# Fitting a nanobody to a VRR-NUC domain

The target, a VRR-NUC domain-containing protein, offers a site where phenylalanines and aliphatic residues from strands, loops and a helix lie among polar and charged neighbours. A binder faces a chemical trade-off here: covering nonpolar groups releases water favorably, but covering polar ones can cost hydrogen bonds that must be replaced.

Target sequence: MLENKIERYLKDEIEKINGKTFKFSSPGNNGVPDRIILHQGNTYFVELKKPGEKLRPLQKAVKKRFNKLGFNVYVLDSIDSVNGFIANIGGDQFHD

Starting nanobody (VHH): EVQLVESGGGLVQAGGSLRLSCVASGIWYLPYLVAWYRQPPGNERDWVATILVDFYFSADSVKGRFTVSRDNAKNTLYLQMNSLEPEDTATYYCWDQRRPIWGQGTLVTVSS

In silico complex, binder last:
């Protein structure tokens, strides 16, 4: 329900599959995703939102720019969306 | 074939600086997303920093000390490391997740 509950769930589930989550901000890069997920050498960009909350206009613009570069920004606003994300990245095969 | 080649490692005293280079080999361009990792002796690889074109991200452990920059004209990514400490000792890698081949890395040794 609360954003920090979703954040904690994401962190816990990523750690179960030997990944890591990082929160950061990037000076001069407004609207960038607020999380980076590292799993088996792959980098995933995540934006956490409260249930029903939408991306701000600048965040939408940044997501479109990431998509043009070939990188998704996953918008996670529920336990179900986190579970879908975990299932998606768990299928990747590139690791040492 | 495209590989990223790391260079610039060496021995440096604590408090010193080094600049590592990451160059795309052959006729290929430096990928949009490139990450720096490091592997301390006897440990697993740890994330250091990532650049996606003009977006920059870094681990908290190196925030304020390491910076990443990109020179597309030279097809080169740089990792500027300042205020080095013995715990920064590691083999440093630049890595492209779309072509997940690890190179040889460049060894950085920080003496006390």

Residues are numbered sequentially along each chain, not by an antibody scheme. All structures and binding changes here come from computation, and none is measured. Each round mutates the incumbent, the best design so far, and is compared with it. The first incumbent is the starting nanobody, which the model cannot place on the target with confidence.

## CDR2 and CDR3

Round 1. Consider L52S/F55W/F57L, all in the binder's CDR2. Relative to the incumbent, predicted affinity is lowered. The mutations trade a leucine for a small polar residue, enlarge one aromatic ring and remove another. Neither design has a reliable pose, so contacts cannot explain the loss, and no single mutation can be blamed.

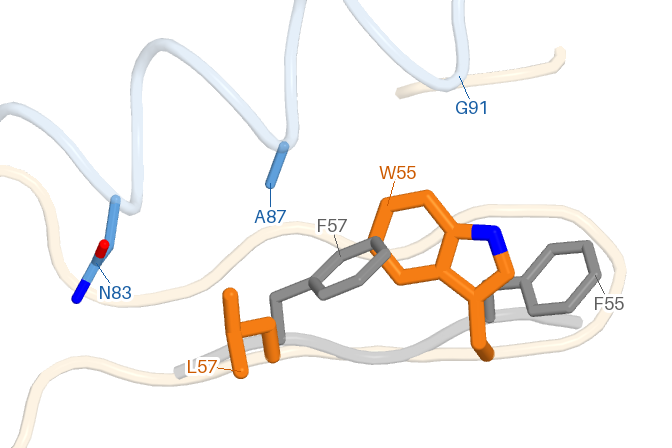
F55W and F57L near target N83, A87 and G91, with the old binder laid onto the new pose; in close-ups, old side chains are gray, new ones orange and target residues blue. Only one of the repeated predictions is pictured each time, with dashes for its possible hydrogen bonds; the discussion ignores those that don't recur across predictions.

Round 2. The binder is modified through F57L alone, and its predicted affinity falls. Leucine keeps the position hydrophobic but offers less surface than phenylalanine. The pose remains uncertain, so we learn only that this mutation is unfavorable in the starting sequence.

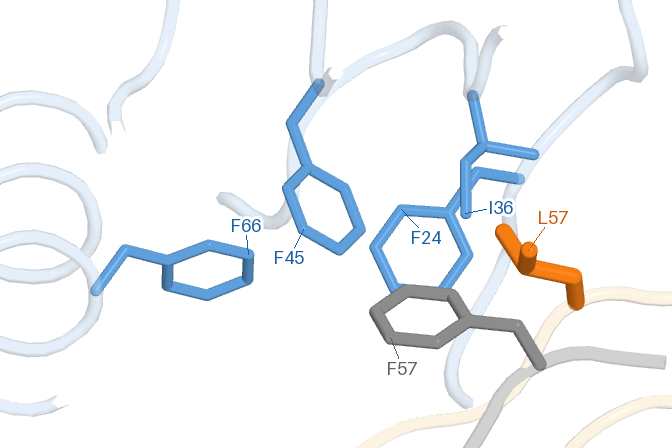
F57L with target F24, I36, F45 and F66.

Round 3. The modeled complex suggests that V53G/S58Y/P100K tightens binding. A credible pose now emerges. In CDR2, G53 grazes the target's helical L69, while Y58 makes no lasting contact. In CDR3, K100 hydrogen-bonds to target N42, using a donor group that proline lacks. That bond may help, as may the room freed by glycine, but the credit cannot be divided. All three mutations are carried forward.

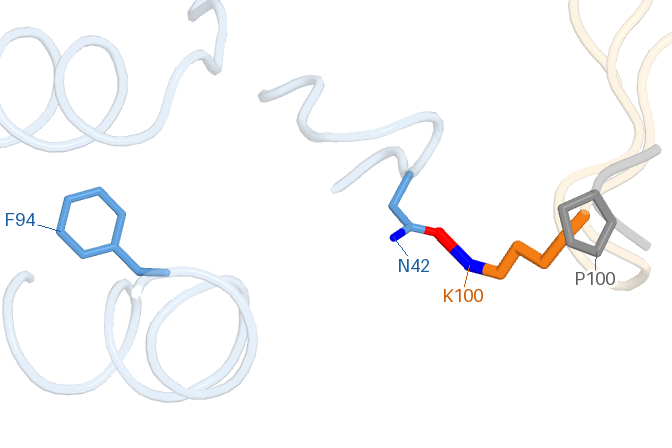
P100K with target N42 and F94.

Round 4. The binder bearing G53I is predicted to stick to the target less well than the incumbent. The glycine's light contact with target L69 gives way to an uncertain pose. A hydrophobic side chain might seem a natural partner for leucine, but branched isoleucine may crowd this spot or restrict the loop's shape.

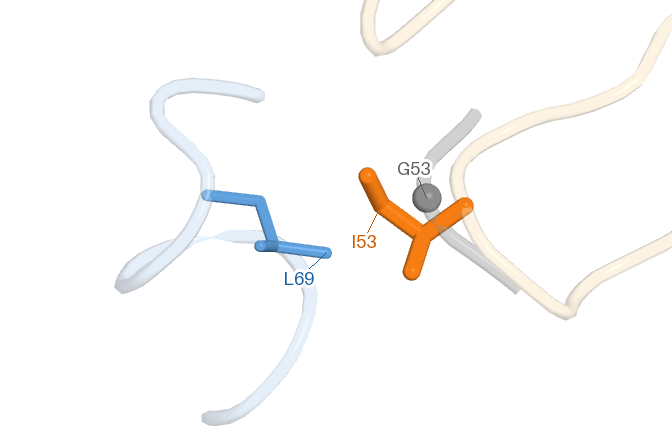
G53I with target L69.

Round 5. With Y56E in place, modeled binding is stronger. The CDR2 tyrosine only brushes S26 in a target loop, whereas E56 hydrogen-bonds to it through its own backbone. No salt bridge appears, so the gain may come from better seating of the loop more than from the new charge. Y56E joins the incumbent.

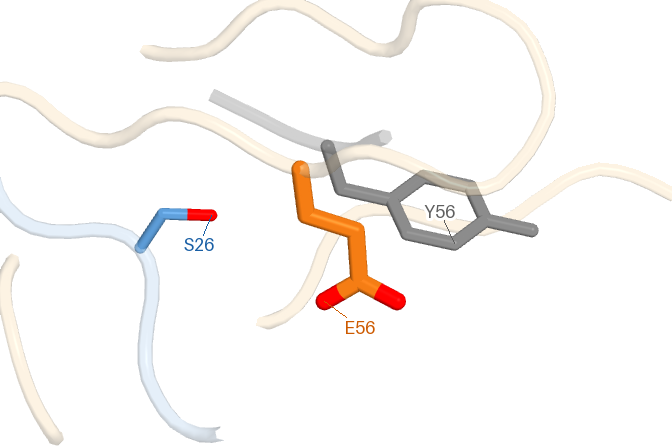
Y56E with target S26.

## CDR1 and CDR2 at the nonpolar patch

Round 6. The predicted affinity of the F57N variant comes out far behind the incumbent's. Binder F57 rests against target F24, S26, I36, F45 and F66, a mostly hydrophobic group. With asparagine, the model no longer settles on a pose. An amide is probably a poor substitute because it covers less surface and finds few hydrogen-bond partners here.

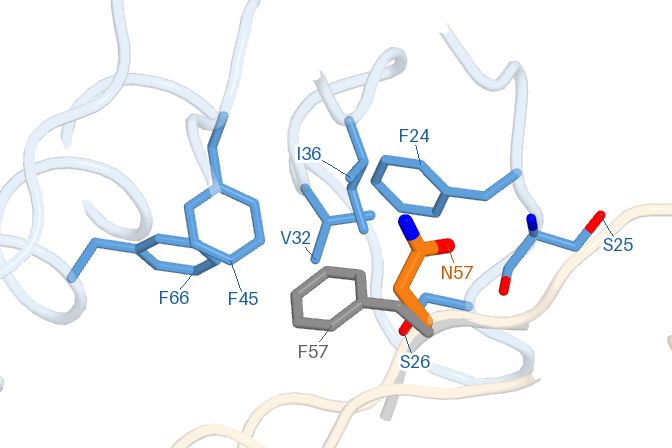
F57N, laid onto the earlier design's pose, with target F24, S25, S26, V32, I36, F45 and F66.

Round 7. Consider L33Y, in CDR1. Predicted affinity is sharply lowered. The leucine nestles against target T43, F45 and F71, while the tyrosine variant cannot be placed reliably. Nearby aromatic residues do not guarantee room for another ring: tyrosine may be too long and rigid, or its hydroxyl may lack a partner.

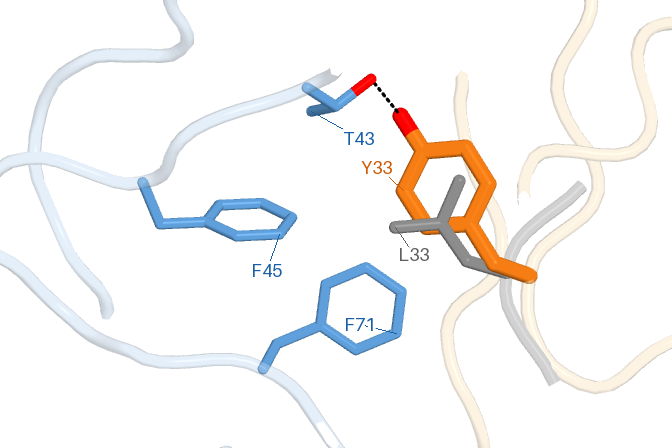
L33Y with target T43, F45 and F71.

Round 8. Through G53L the binder gains a side chain in CDR2, and its predicted affinity falls steeply. As with isoleucine, the faint contact with target L69 is replaced by an uncertain pose. Leucine branches farther from the backbone, so branching close to the main chain is unlikely to be the whole problem. The position seems to need glycine's small size or flexibility.

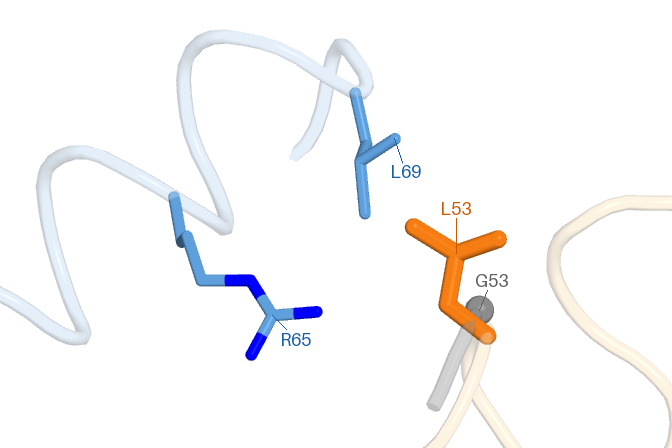
G53L with target R65 and L69.

Round 9. The model suggests that Y29F/F55I/F57L loosens binding. Y29, in CDR1, has no consistent target contact to lose. F55, however, lies against target V32, V62, R65 and F66, and F57 covers the neighbouring patch around F24 and F45. The variant has no dependable pose. Removing both rings may cost too much packing, though this round cannot separate the three mutations.

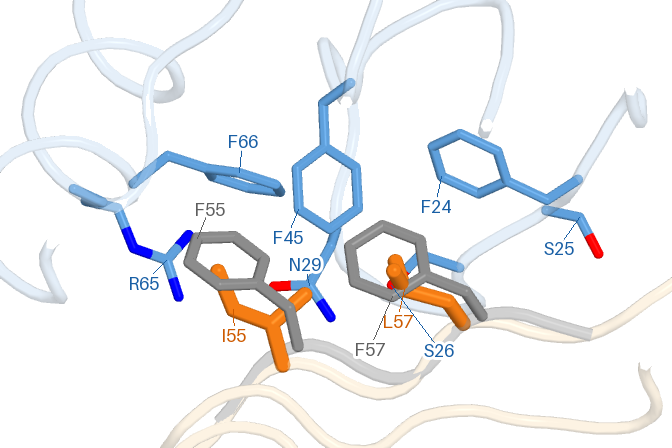
F55I and F57L with target F24, S25, S26, N29, F45, R65 and F66.

## CDR3 and the edge of the site

Round 10. The binder bearing R98K is expected to stick about as well as the incumbent. Neither side chain holds a steady contact with the target, and both are positively charged, so little plausibly changes at the interface. The incumbent keeps R98.

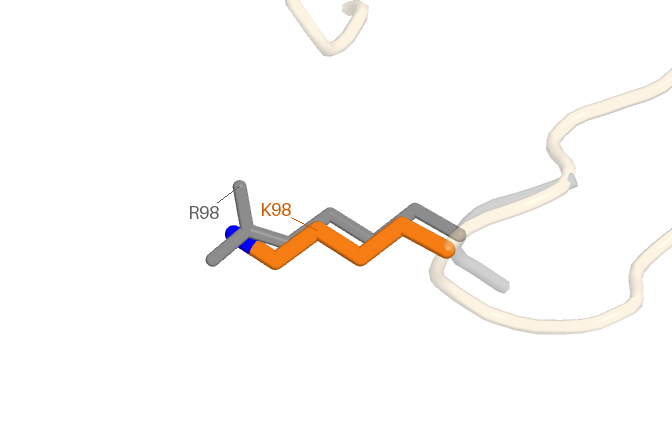
R98K, with no target residue close enough to be drawn.

## CDR2 against the helix and strands

Round 11. With L52K in place, predicted binding is much weaker. Binder L52 sits among target F45, F66, L69 and F71, an entirely nonpolar set of side chains. The lysine variant loses the well-defined pose. The likely cost is stripping water from a charged group with no countercharge among those neighbours.

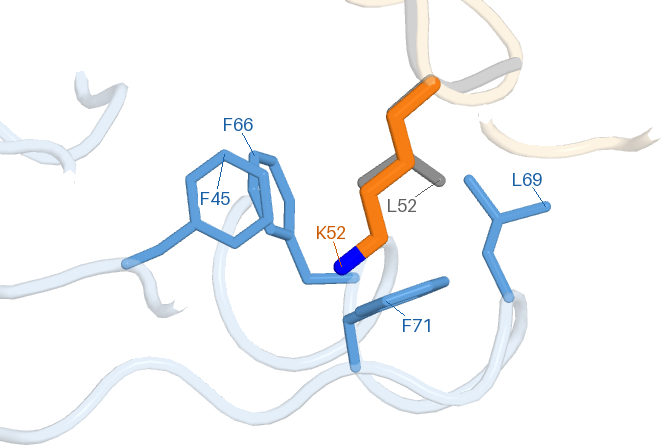
L52K, laid onto the earlier design's pose, with target F45, F66, L69 and F71.

Round 12. The modeled affinity of the F55I variant comes out far behind. The ring's packing against target V32, V62, R65 and F66 gives way to an uncertain pose. Isoleucine is hydrophobic too, which suggests that the reach and flat shape of phenylalanine matter. This loss is larger than in round 9, hinting that Y29F, F57L or both soften the effect of F55I.

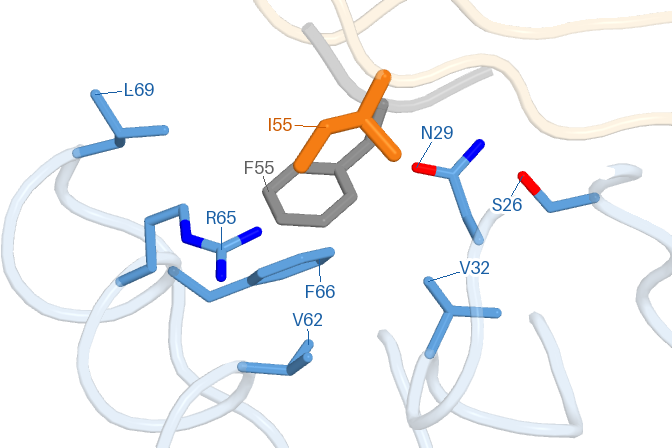
F55I with target S26, N29, V32, V62, R65, F66 and L69.

Round 13. Consider F55E. Predicted affinity is greatly lowered. Glutamate could in principle pair with target R65, but no trustworthy pose emerges to support that idea. The ring's other partners, V32, V62 and F66, are nonpolar, and one possible salt bridge probably cannot repay the lost packing and the burial of a charge.

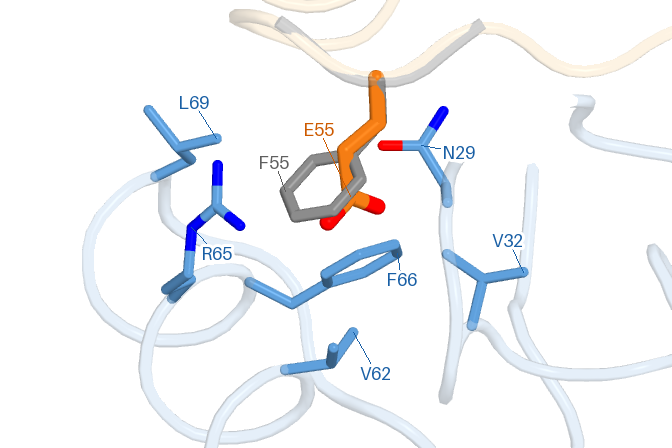
F55E, laid onto the earlier design's pose, with target N29, V32, V62, R65, F66 and L69.

Round 14. The binder is modified through F57T, and its predicted affinity falls a long way. The ring that spans target F24, I36, F45 and F66 becomes a short side chain with a hydroxyl, and the pose turns uncertain. Together with F57N, this suggests that small polar residues do not suit the patch.

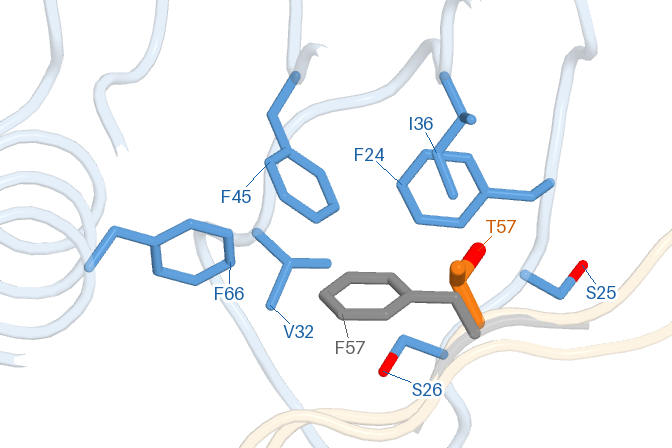
F57T, laid onto the earlier design's pose, with target F24, S25, S26, V32, I36, F45 and F66.

Round 15. The modeled complex suggests that F57L tightens binding. Leucine keeps the packing on target F24 and F45 but gives up S26, I36 and F66. Elsewhere, binder D46 comes to rest on target F22. Binder Q97 moves its hydrogen bond from the backbone of target T43 to that of G41, and binder W95 loses its own bond to the G41 backbone.

The contacts do not fully explain the gain, but a smaller, still hydrophobic residue may let the surfaces settle differently. The same mutation is unfavorable in round 2, before the changes at binder positions 53, 56, 58 and 100, so its value depends on the surrounding sequence. F57L is carried forward.

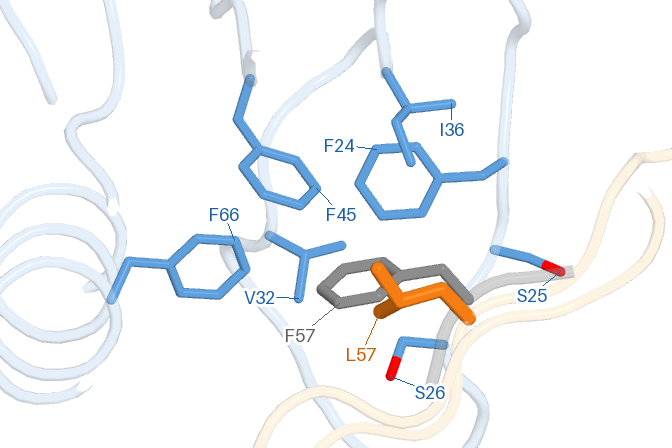
F57L with target F24, S25, S26, V32, I36, F45 and F66.

## CDR1 and CDR2 between the helix and the target's loops

Round 16. The binder bearing Y32L/F55S/A59W is predicted to stick far less well. In the incumbent, Y32 of CDR1 leans on target L69, F55 reaches N29, V32, V62, R65, F66 and L69, and A59 just meets K23. The variant has no reliable pose. Earlier results make the loss of F55 a likely cause, but the other two mutations may contribute.

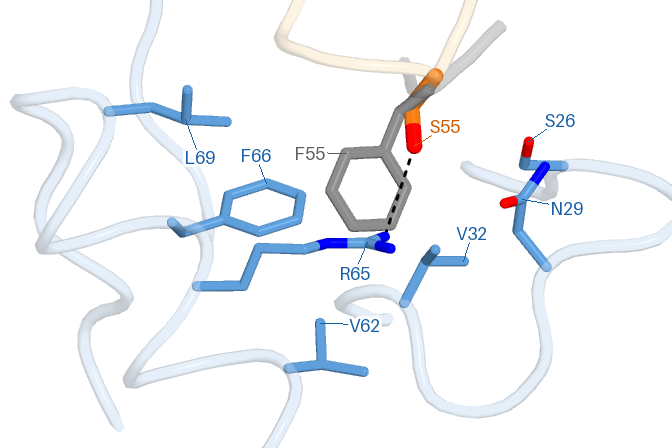
F55S with target S26, N29, V32, V62, R65, F66 and L69.

Round 17. With A59P in place, predicted binding is stronger. Where alanine skims only target K23, proline lightly touches F22, K23 and F24, although binder D46 loses its packing on F22. These contacts are too slight to explain the gain convincingly. Proline restricts the backbone and may hold the end of CDR2 in a useful shape. A59P enters the incumbent.

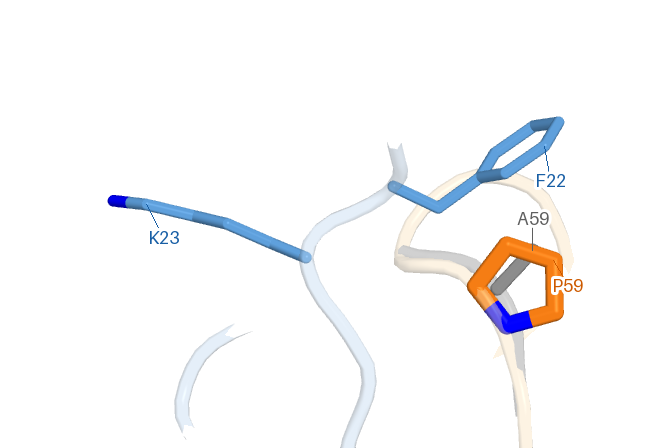
A59P with target F22 and K23.

Round 18. The predicted affinity of the Y32F/F55H/L57F variant comes out far behind. It removes the hydroxyl from the ring on target L69, puts a smaller, more polar ring against V62, R65 and F66, and restores phenylalanine beside F24 and F45. The pose becomes uncertain. A cost from F55H would fit the earlier rounds, as would one from undoing F57L, but neither is isolated here.

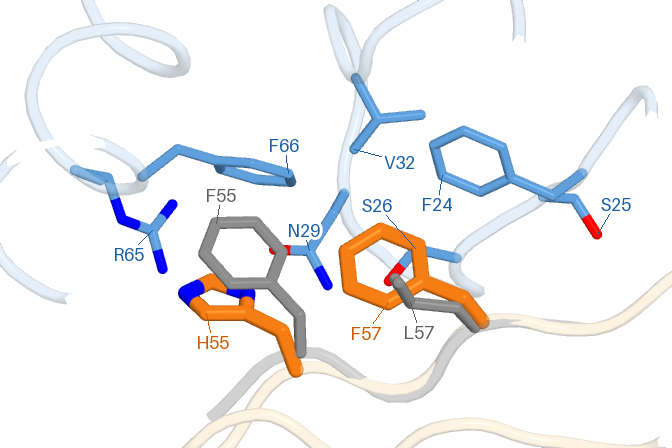
F55H and L57F, laid onto the earlier design's pose, with target F24, S25, S26, N29, V32, R65 and F66.

## The whole interface

The best design is the incumbent from round 17, carrying V53G/Y56E/F57L/S58Y/A59P/P100K. It is predicted to bind far better than the starting nanobody, and the model is confident of its interface.

Final sequence: EVQLVESGGGLVQAGGSLRLSCVASGIWYLPYLVAWYRQPPGNERDWVATILGDFELYPDSVKGRFTVSRDNAKNTLYLQMNSLEPEDTATYYCWDQRRKIWGQGTLVTVSS

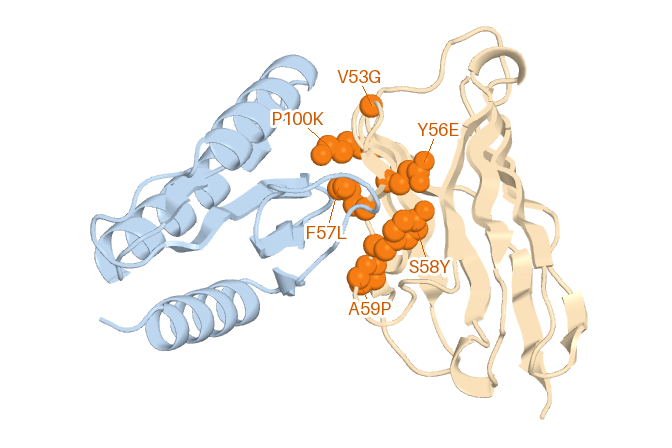
The final complex, with the target pale blue, the binder pale orange and side chains that differ from the start as orange spheres.

The predictions favor a closely fitted hydrophobic core. Binder position 55 prefers phenylalanine, spanning target V32 and the helix residues V62, R65, F66 and L69. Leucine suits position 52, against target F45, F66, L69 and F71, and position 33, against T43 and F71. Position 57 favors leucine on target F24 and F45, though only in the improved sequence. Around this core, the model prefers glycine at 53, glutamate at 56 and proline at 59.

Other modeled contacts extend the interface, although no round tests them individually. Binder Y32 covers target L69. In the framework, W47 lies on target F22, F24, I36 and L38, Y37 also meets L38, and E44 and the backbone of R45 engage K20. Binder Y58 now forms a backbone-to-backbone hydrogen bond with target S25 and rests on P27. In CDR3, Q97 and K100 hydrogen-bond to target T43 and N42, respectively.

The predictions argue against a charge at binder positions 52 or 55, isoleucine at 55, small polar residues at 57, bulky aliphatic side chains at 53 and tyrosine at 33. They favor nonpolar side chains of the right size and shape at the centre, with hydrogen bonds and charges around the rim.